Side-chain replacements in a minibinder against a bacterial Fe/B12 periplasmic-binding protein

The starting design was a helical minibinder of 68 residues, modelled lying mostly against loops of a bacterial Fe/B12 periplasmic-binding domain-containing protein. All structures and binding effects described here were computed, and none was measured.

Target sequence: MSIFLKDQCHRPVQLPAAPQRIISLVPSQTELLFDLGLEDKIVGITRFCVHPEKALKEKRVVGGTKKVVKKRLIDLQPDLIICNKEENTMEMVEICSSICPIYVSDVSTLEDALEMIQHIGHLTASTEKARDIIEKIQVSFQQFSDELETKSALYLVWKKPYMTVGRDTFIHDMMRLAGFENVMGTHTRYPQLEMDQIVKQRPEVILLSSEPYNFSENDKAEFDTAFKERSDAEVYGERGRTTKANLPQPRILIVDGEPFSWYGSRLLHSPAYFQKLRSELNEN

Starting binder sequence: MREVIDAFLSALSEHDSEGIFDLVERNSDVFSEGIVEMLREAKRAGKGISRRDFYRLSLFFTITLSKF

A model of the two together, with the target as the first chain:
Amino acid sequence: MSIFLKDQCHRPVQLPAAPQRIISLVPSQTELLFDLGLEDKIVGITRFCVHPEKALKEKRVVGGTKKVVKKRLIDLQPDLIICNKEENTMEMVEICSSICPIYVSDVSTLEDALEMIQHIGHLTASTEKARDIIEKIQVSFQQFSDELETKSALYLVWKKPYMTVGRDTFIHDMMRLAGFENVMGTHTRYPQLEMDQIVKQRPEVILLSSEPYNFSENDKAEFDTAFKERSDAEVYGERGRTTKANLPQPRILIVDGEPFSWYGSRLLHSPAYFQKLRSELNEN
Amino acid sequence: MREVIDAFLSALSEHDSEGIFDLVERNSDVFSEGIVEMLREAKRAGKGISRRDFYRLSLFFTITLSKF
């Protein structure tokens, strides 16, 4: 009797039994495996597993999310490798598939994240723990989901150049669930913007993520200045004089990127963070 | 350019701060200005690249390399 499903990239995954030697190539999925009670089954991780802290102390590192050492993979004799379409390269997926069965996630929404948790629970014979995690995440989002006033927002992930998130990103779906309308929701991937384009968007809120770029109070001050300098639009008056017109100023906040971007079991904590964030915006 | 990016990703996966500093200094036109400035600042500080900053760099390449 084998375990079978199709992963989120429509790949058949067939296992003869629940895996005993798992390599995990994505940090949020590695944390999920710990929370599923599978710590003793994890034989390899990436060097970027920042949660839980003990993972890097206790588990063999096989590479990063973009590069792996094939010999390290083979030496660990895995019976399942867990990947993600966006975070891992096609080259890595091909290397891993030559060694043992692989699961490749493709997570753009909360629904996709919950499906991924259910899939991993099924493959690992951890269905009850997976269901418990899924239900706790759903309840946490439902309890947050009151009547939020929608606010337009721009979410920045990089500087020099400025980069933001489009409609096909997980961050976009987390923005929606936090009550934000992404002003770049008509674009895909990670569009680049210049400061003048950002000011032209005039979102109600600018969210400066703590990752991948480590935005700081100095960056926030730079945006405050740029919007202030462009807030006094000049209009021609009846007497030939220029009359200044004040344009609205956005709220500019530095935010923790993990609640918006981690799609594993850490999603349990995102609604509480969003509630705190939305409460700060309402105190104006 | 691909060879430089591949060497960077390998150094990143091994947390090789000195290798990364050398690659970016020799190839600054291949990398975003944001990366070059971040790494020059880290080098001047004398502490190498923090574990957290290694992770941030890996996320940046997720953003720019997600193509399949």
């Amino acid at each position: 009797m084998s375990i079978f499903l199709k992963d989120q990239c429509h790949r058949p995954v067939q296992l003869p039994a629940a895996p005993q030697r798992i390599i995990s190539l994505v940090p949020s999925q590695t944390e999920l495996l710990f929370d599923l009670g599978l710590e003793d089954k994890i034989v390899g991780i990436t060097r970027f597993c920042v949660h839980p802290e003990k993972a890097l102390k206790e588990k063999r590192v096989v590479g990063g999310t973009k590069k792996v050492v094939k010999k390290r993979l083979i030496d660990l004799q895995p019976d399942l490798i867990i990947c993600n379409k966006e975070e891992n390269t096609m080259e890595m997926v091909e290397i891993c598939s030559s060694i043992c069965p692989i699961y490749v996630s493709d997570v753009s929404t909360l629904e996709d994240a919950l499906e991924m948790i259910q899939h991993i629970g099924h493959l690992t014979a951890s269905t009850e723990k997976a269901r418990d995690i899924i239900e706790k995440i759903q309840v946490s989002f439902q309890q947050f989901s009151d009547e939020l006033e929608t606010k337009s927002a721009l979410y920045l992930v990089w500087k020099k150049p400025y980069m933001t998130v489009g409609r096909d990103t997980f961050i976009h779906d987390m923005m929606r669930l936090a009550g934000f309308e992404n002003v770049m929701g008509t674009h895909t991937r990670y569009p680049q913007l210049e400061m003048d384009q950002i000011v032209k968007q005039r979102p109600e809120v600018i969210l400066l993520s703590s990752e991948p770029y480590n935005f700081s109070e100095n960056d926030k001050a730079e945006f405050d200045t740029a919007f202030k300098e462009r807030s006094d639009a000049e209009v021609y008056g009846e007497r030939g004089r220029t009359t200044k017109a004040n344009l609205p100023q956005p709220r500019i906040l530095i935010v923790d990127g993990e609640p918006f971007s981690w799609y594993g079991s850490r999603l349990l904590h995102s609604p509480a963070y969003f509630q705190k964030l939305r409460s700060e915006l309402n105190e104006n | 350019m691909r060879e430089v990016i591949d060497a960077f990703l390998s150094a990143l996966s091994e947390h090789d701060s000195e290798g990364i500093f050398d690659l970016v200094e020799r190839n600054s036109d291949v990398f975003s200005e944001g990366i070059v400035e971040m790494l020059r600042e880290a080098k001047r500080a004398g502490k190498g690249i923090s574990r957290r900053d290694f992770y941030r760099l890996s996320l940046f390449f997720t953003i720019t390399l997600s193509k399949f």

The binder's first helix lay beside target R47, F48, K66 and K67, and its third met target W158 and K160. Its fourth ran from target V50 and W262 past P212 to E86 and Y190, with the tail reaching T89. Each variant was built on the incumbent, the best design up to that point. Replacements always refer to the binder.

The first variant combined R51W, R56F and L59M. R51 had touched target L56, R56 had hydrogen-bonded to target S210 and N214, and L59 had rested against target E211 and P212. The result was a large predicted loss, with no reliable placement of the binder. Phenylalanine cannot make arginine's hydrogen bonds, which is one possible cause among the three changes.

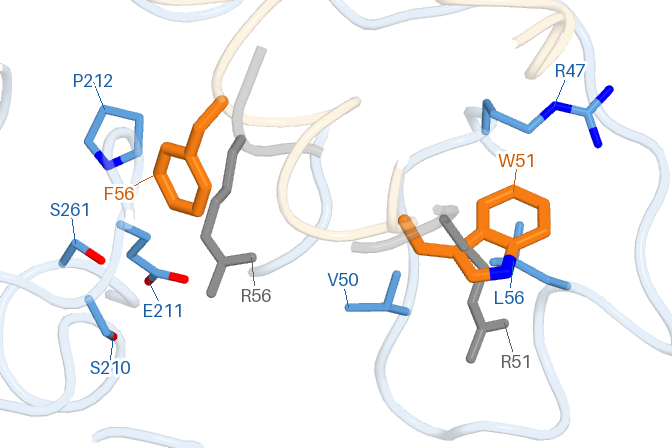
R56F and R51W near target L56, S210, E211 and P212, with old side chains in gray, new ones in orange and target residues in blue. Throughout, dashed lines are the polar contacts of just the one model drawn; the description keeps to bonds found in a majority of the models.

Next came E33Q, F54L and F60E. E33 had lain against target K160, F54 had grazed target F48, and F60 had leaned on target W158. The calculation strongly disfavored the variant and settled on no binding arrangement. Putting a carboxylate against tryptophan may have been costly, as may removing the charge beside K160.

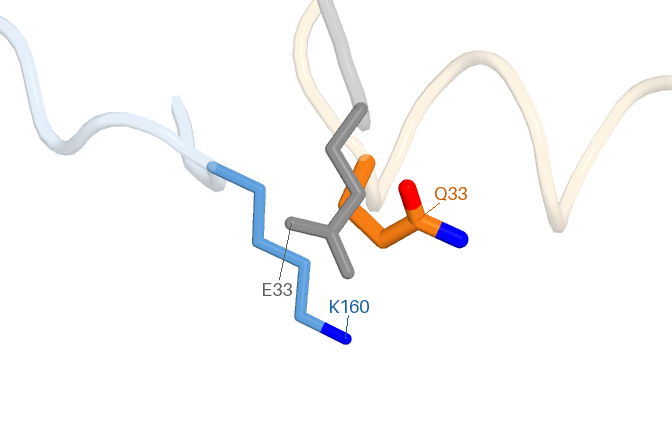
E33Q beside target K160, with the variant laid onto the earlier design's pose.

D6N, S13D and F68V altered both ends of the chain. D6 had formed a salt bridge with target K67, S13 had touched target G63 and bonded through its backbone to R47, and F68 had met target T89. The prediction was essentially unchanged. N6 only brushed target K67 and V68 had no lasting partner, while D13 kept the old contacts and added a hydrogen bond to the target's G64 backbone. These changes may have cancelled, or each mattered little.

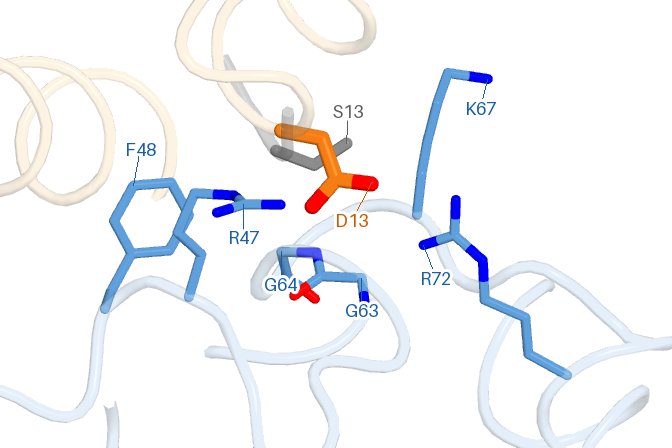
S13D near target R47, G63 and G64.

Another variant carried E14D, Y55F and F60W. E14 had paired with target R47 and R72, Y55 had touched target V50 and hydrogen-bonded to W262, and F60 had rested on target W158. It came out behind in the prediction. D14 lost its salt bridges, F55 met target F48 in place of its former partners, and W60 stayed on W158. The shorter acid and the missing hydroxyl were plausible causes, though new hydrogen bonds formed elsewhere and no replacement was tested alone.

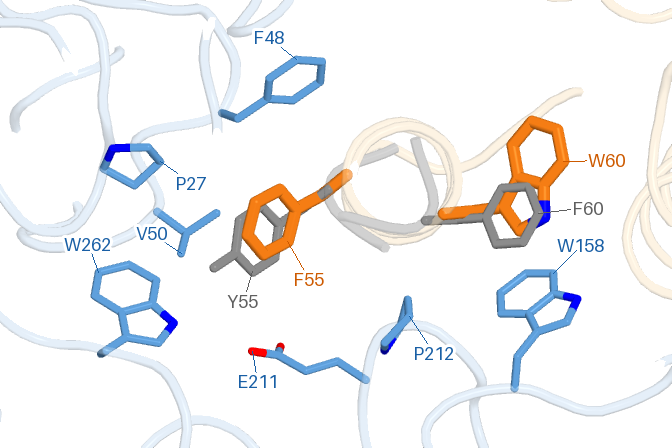
Y55F and F60W with target F48, V50, W158 and W262.

K67D reversed the charge of a binder tail residue that had no consistent contact with the target. It gave a predicted gain and became the incumbent. D67 touched target T89 and hydrogen-bonded to the backbone of M90. Aspartate readily accepts a bond from an exposed backbone amide, which may have anchored the tail, and shedding the lysine may also have helped. The gain came even though binder D6 lost its salt bridge and T62 its hydrogen bond.

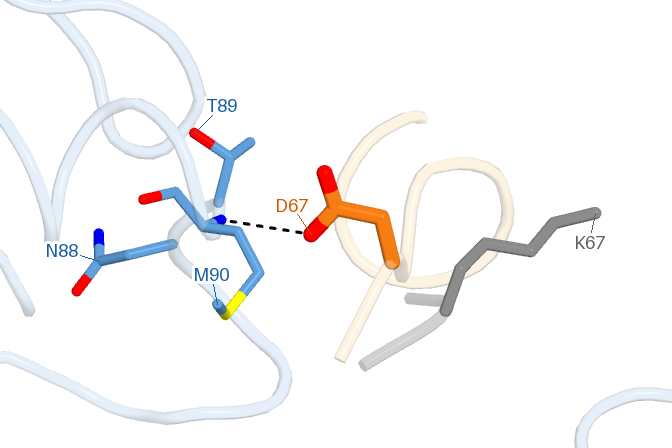
K67D beside target N88, T89 and M90.

F68W enlarged the terminal ring, which in the incumbent lay against target K85, M90 and V93. The variant came out level in the prediction. W68 kept those neighbours, reached target V104 and hydrogen-bonded to the backbone at K85 and N88. The site evidently had room, but the added contacts brought no computed benefit.

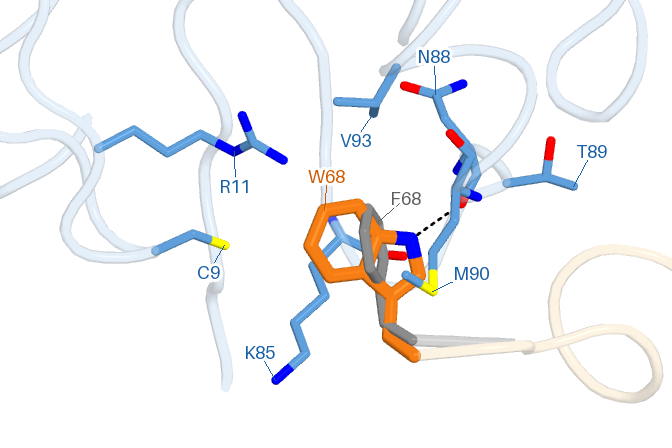
F68W among target K85, N88, M90 and V93.

R52V removed an arginine that had formed a salt bridge with target E258. The calculation had no real preference between the two. V52 made no steady contact, suggesting that this ion pair contributed little.

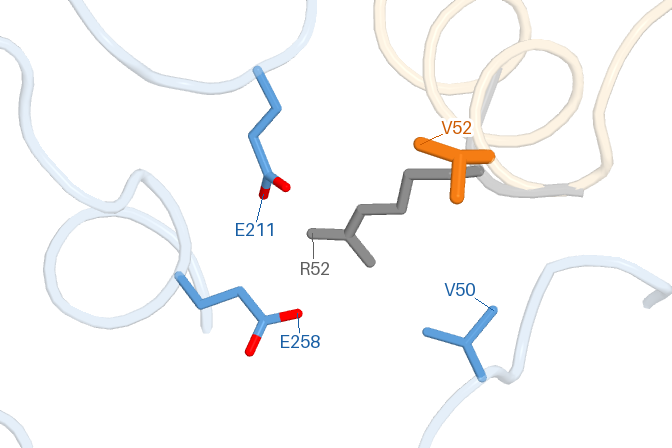
R52V near target V50, E211 and E258.

E33Q was then combined with L59N and F61D. E33 had met target K160 through packing and a backbone hydrogen bond, L59 had lain against target E211 and P212, and F61 had skimmed target K66. The variant fell far behind in the prediction, and its position on the target was uncertain. Swapping hydrophobic helix residues for short polar ones could have weakened the interface or the binder's own fold.

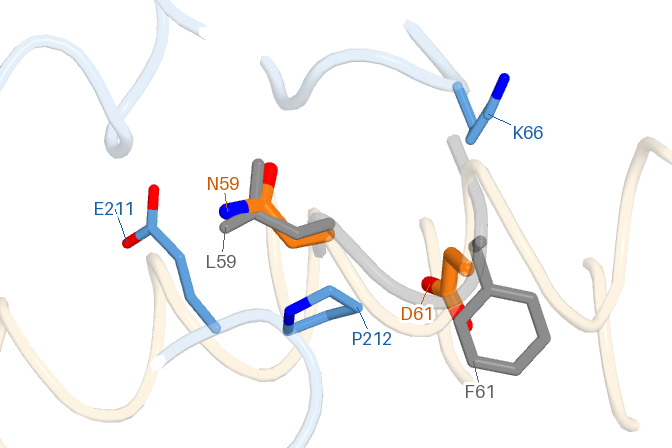
L59N and F61D near target K66, E211 and P212.

S10D put an acid where serine had only brushed target K67. There was neither a predicted gain nor a loss. D10 did form a salt bridge with that lysine, but such pairs often yield little when they compete with water.

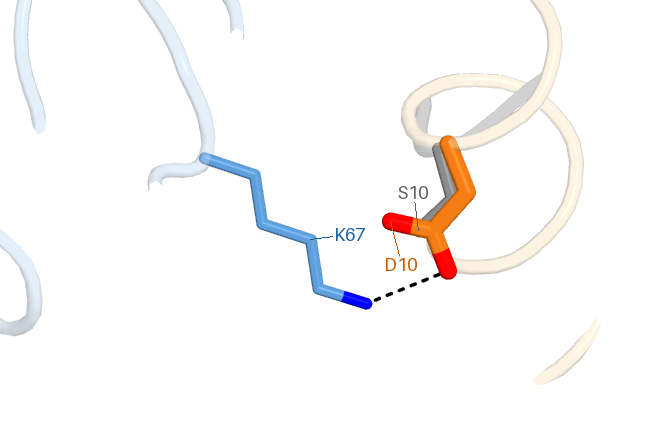
S10D beside target K67.

L9V, S32F and S58N were tried together. L9 had touched target K66 and K67, S32 had hydrogen-bonded to target W158, and S58 had sat against target F48. The calculation rated the variant about equal to the incumbent. V9 retained only K66, F32 traded the hydrogen bond for contact with target P161 and M163, and N58 added a bond to target T65. Binder E33 lost its backbone bond to K160, so gains and losses may have balanced.

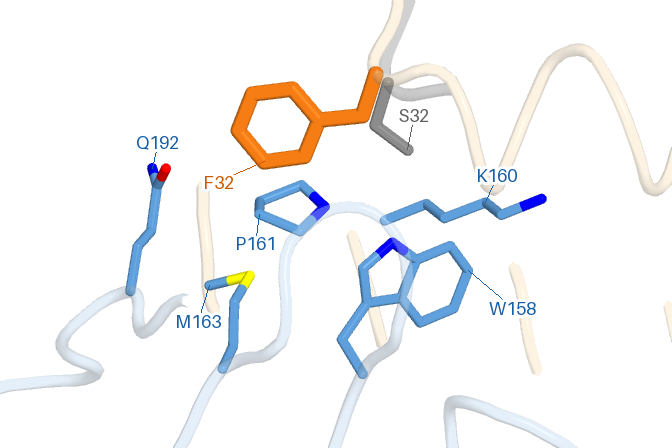
S32F near target W158, K160, P161 and M163.

A further variant introduced L9K, R51M and L59I. L9 had lain along target K66 and K67, R51 by now had no regular partner, and L59 had touched target E211 and P212. It was heavily disfavored by the calculation. K9 stayed against both lysines, M51 reached target R47, and I59 kept only P212. Like charges may have repelled at position 9, and a beta-branched residue may have fitted poorly at 59, but the contacts alone did not explain so large a loss.

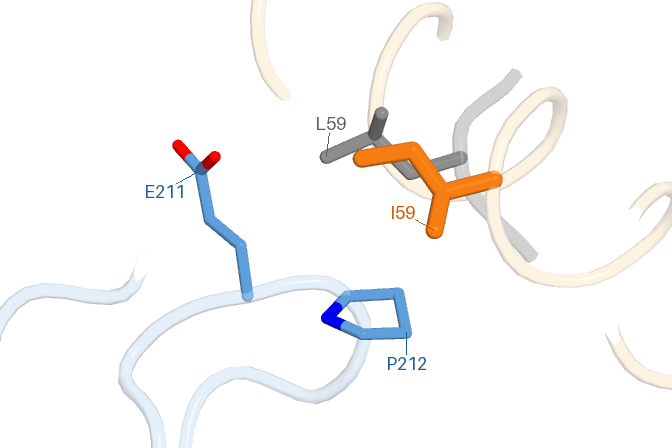
L59I beside target E211 and P212.

D67P replaced the aspartate that touched target T89 and bonded to the M90 backbone. The predicted outcome was a tie. P67 lay instead against target K85, E86 and R189, and binder I63 gained a backbone hydrogen bond to R189. The tail seemed to have another, equally good way to sit, so the aspartate's bond was not indispensable.

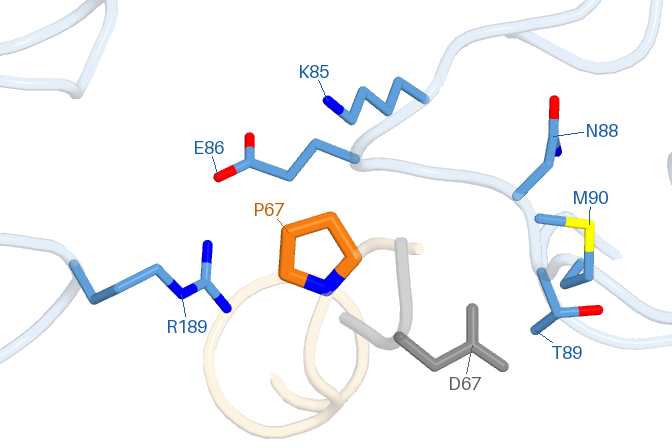
D67P with target K85, E86, T89, M90 and R189.

S13A, L59R and I63Y came as a set. S13 had contacted target R47 and G63, L59 had rested on target E211 and P212, and I63 had touched target Y190. The variant came out ahead in the prediction and became the incumbent, retaining D67. A13 preserved the serine's contacts. R59 stayed against P212 and formed a salt bridge with target E87, Y63 spanned target V157, Y190 and P212, and binder Y55 gained a hydrogen bond to E211. Arginine's long stem and charged tip plausibly suited a proline flanked by acids, while tyrosine offered a broad nonpolar face. The credit could not be divided among the three.

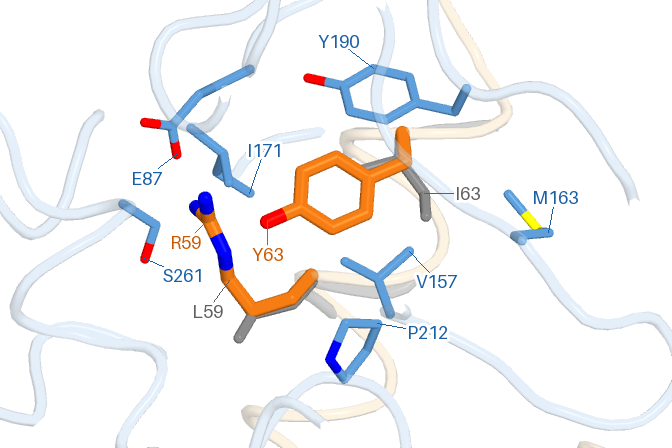
I63Y and L59R with target E87, V157, Y190 and P212.

S32F and S58N returned, now with F60I. S32 had bonded to target W158, S58 had touched target F48, and F60 had lain against target W158 and P212. The prediction stayed about where it was. F32 covered target W158, P161 and M163, N58 again bonded to target T65, and I60 kept the phenylalanine's partners while adding M163. In this setting, position 60 apparently did not need an aromatic ring.

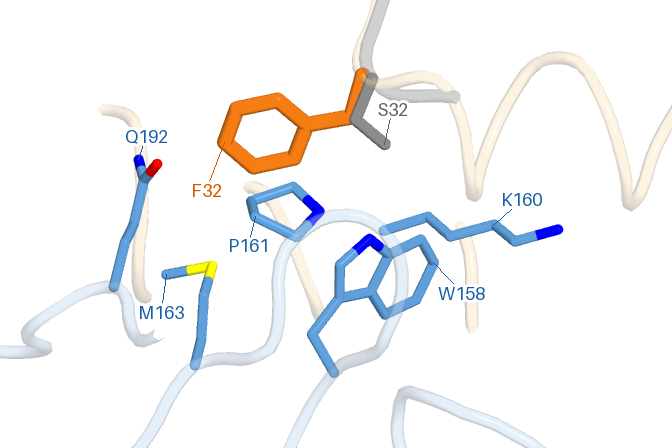
S32F against target W158, P161 and M163.

S10D was next joined by F60T and L65V. S10 had grazed target K67, F60 had contacted target W158 and P212, and L65 had made a backbone hydrogen bond to target K66. A large predicted loss followed, with no dependable model of the complex. Since S10D alone had been neutral earlier, suspicion fell on the other two. Threonine may have been too small and polar beside W158, or valine may have disturbed the backbone at 65.

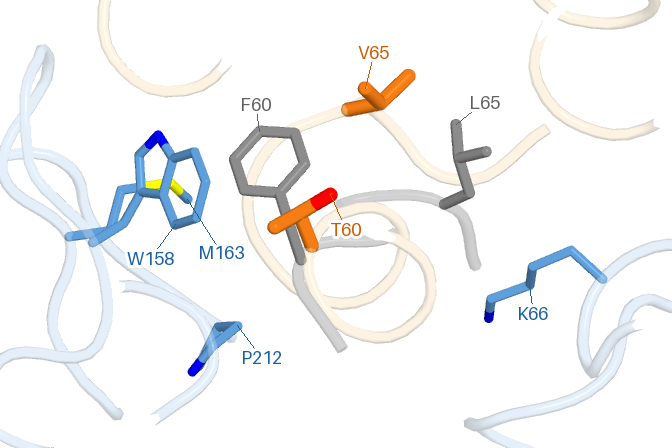
F60T and L65V near target K66, W158, M163 and P212.

S32D, E33S and Y63D changed residues that had met, respectively, target W158, target K160, and the target's V157, Y190 and P212 patch. The variant came out far behind in the prediction, without a well-defined binding position. Aspartate in place of a ring on that largely nonpolar patch was a likely contributor, although it was not isolated.

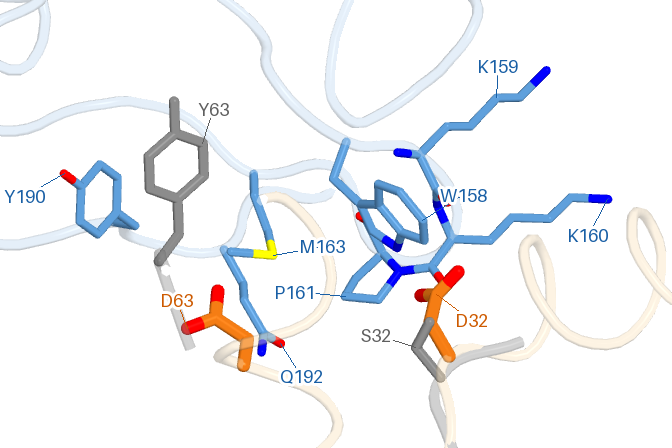
Y63D and S32D near target W158, K160, M163 and Y190, with the variant laid onto the earlier design's pose.

R56K, R59D and F68Y were also combined. R56 had hydrogen-bonded to target S210 and N214, R59 had paired with target E87, and F68 had nestled among target K85, T89, M90, V93 and V104. The calculation strongly disfavored this set and could not place the binder with any certainty. Aspartate at 59 would probably repel E87, and lysine offers fewer hydrogen-bond donors than arginine, so either could have contributed.

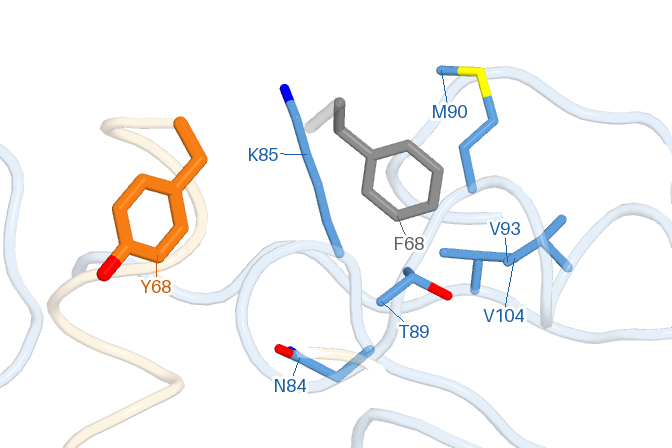
F68Y among target K85, T89, M90, V93 and V104, with the variant laid onto the earlier design's pose.

The best design overall carried K67D together with S13A, L59R and I63Y. It showed a large predicted gain over the starting design, and its interface was modelled with confidence.

Final binder sequence: MREVIDAFLSALAEHDSEGIFDLVERNSDVFSEGIVEMLREAKRAGKGISRRDFYRLSRFFTYTLSDF

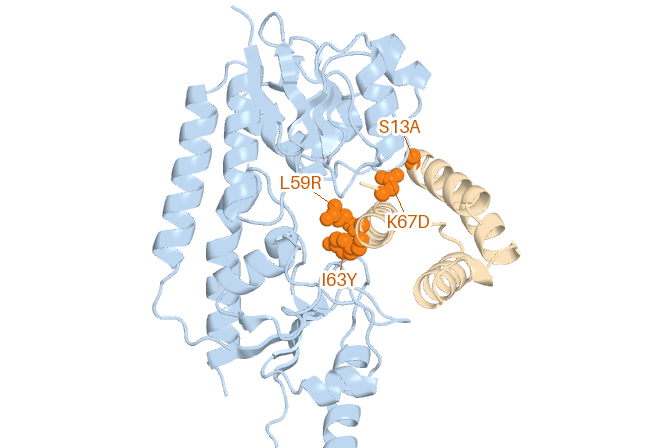
The whole final complex, with the target in pale blue, the binder in pale orange and the side chains that differ from the start as orange spheres.

For this target, the predictions favored an interface carried by the binder's fourth helix. That meant arginine at 59 reaching target E87, tyrosine at 63 over target V157, Y190 and P212, and a sizeable hydrophobic residue, phenylalanine or isoleucine, at 60 against target W158. They also supported keeping binder Y55 by target W262, R56 by target S210 and N214, E14 by target R47 and R72, and E33 by target K160, though these were only ever changed in combination. In the tail, aspartate or proline at 67 was preferred to lysine, and either phenylalanine or tryptophan served at 68.

Salt bridges to target K67 or E258 made little computed difference, and binder positions 13, 32 and 58 tolerated substitution. The changes to avoid, all judged from combined variants, were acids or small polar residues at 59, 60 and 63, and possibly a positive charge at 9 facing the target's lysines.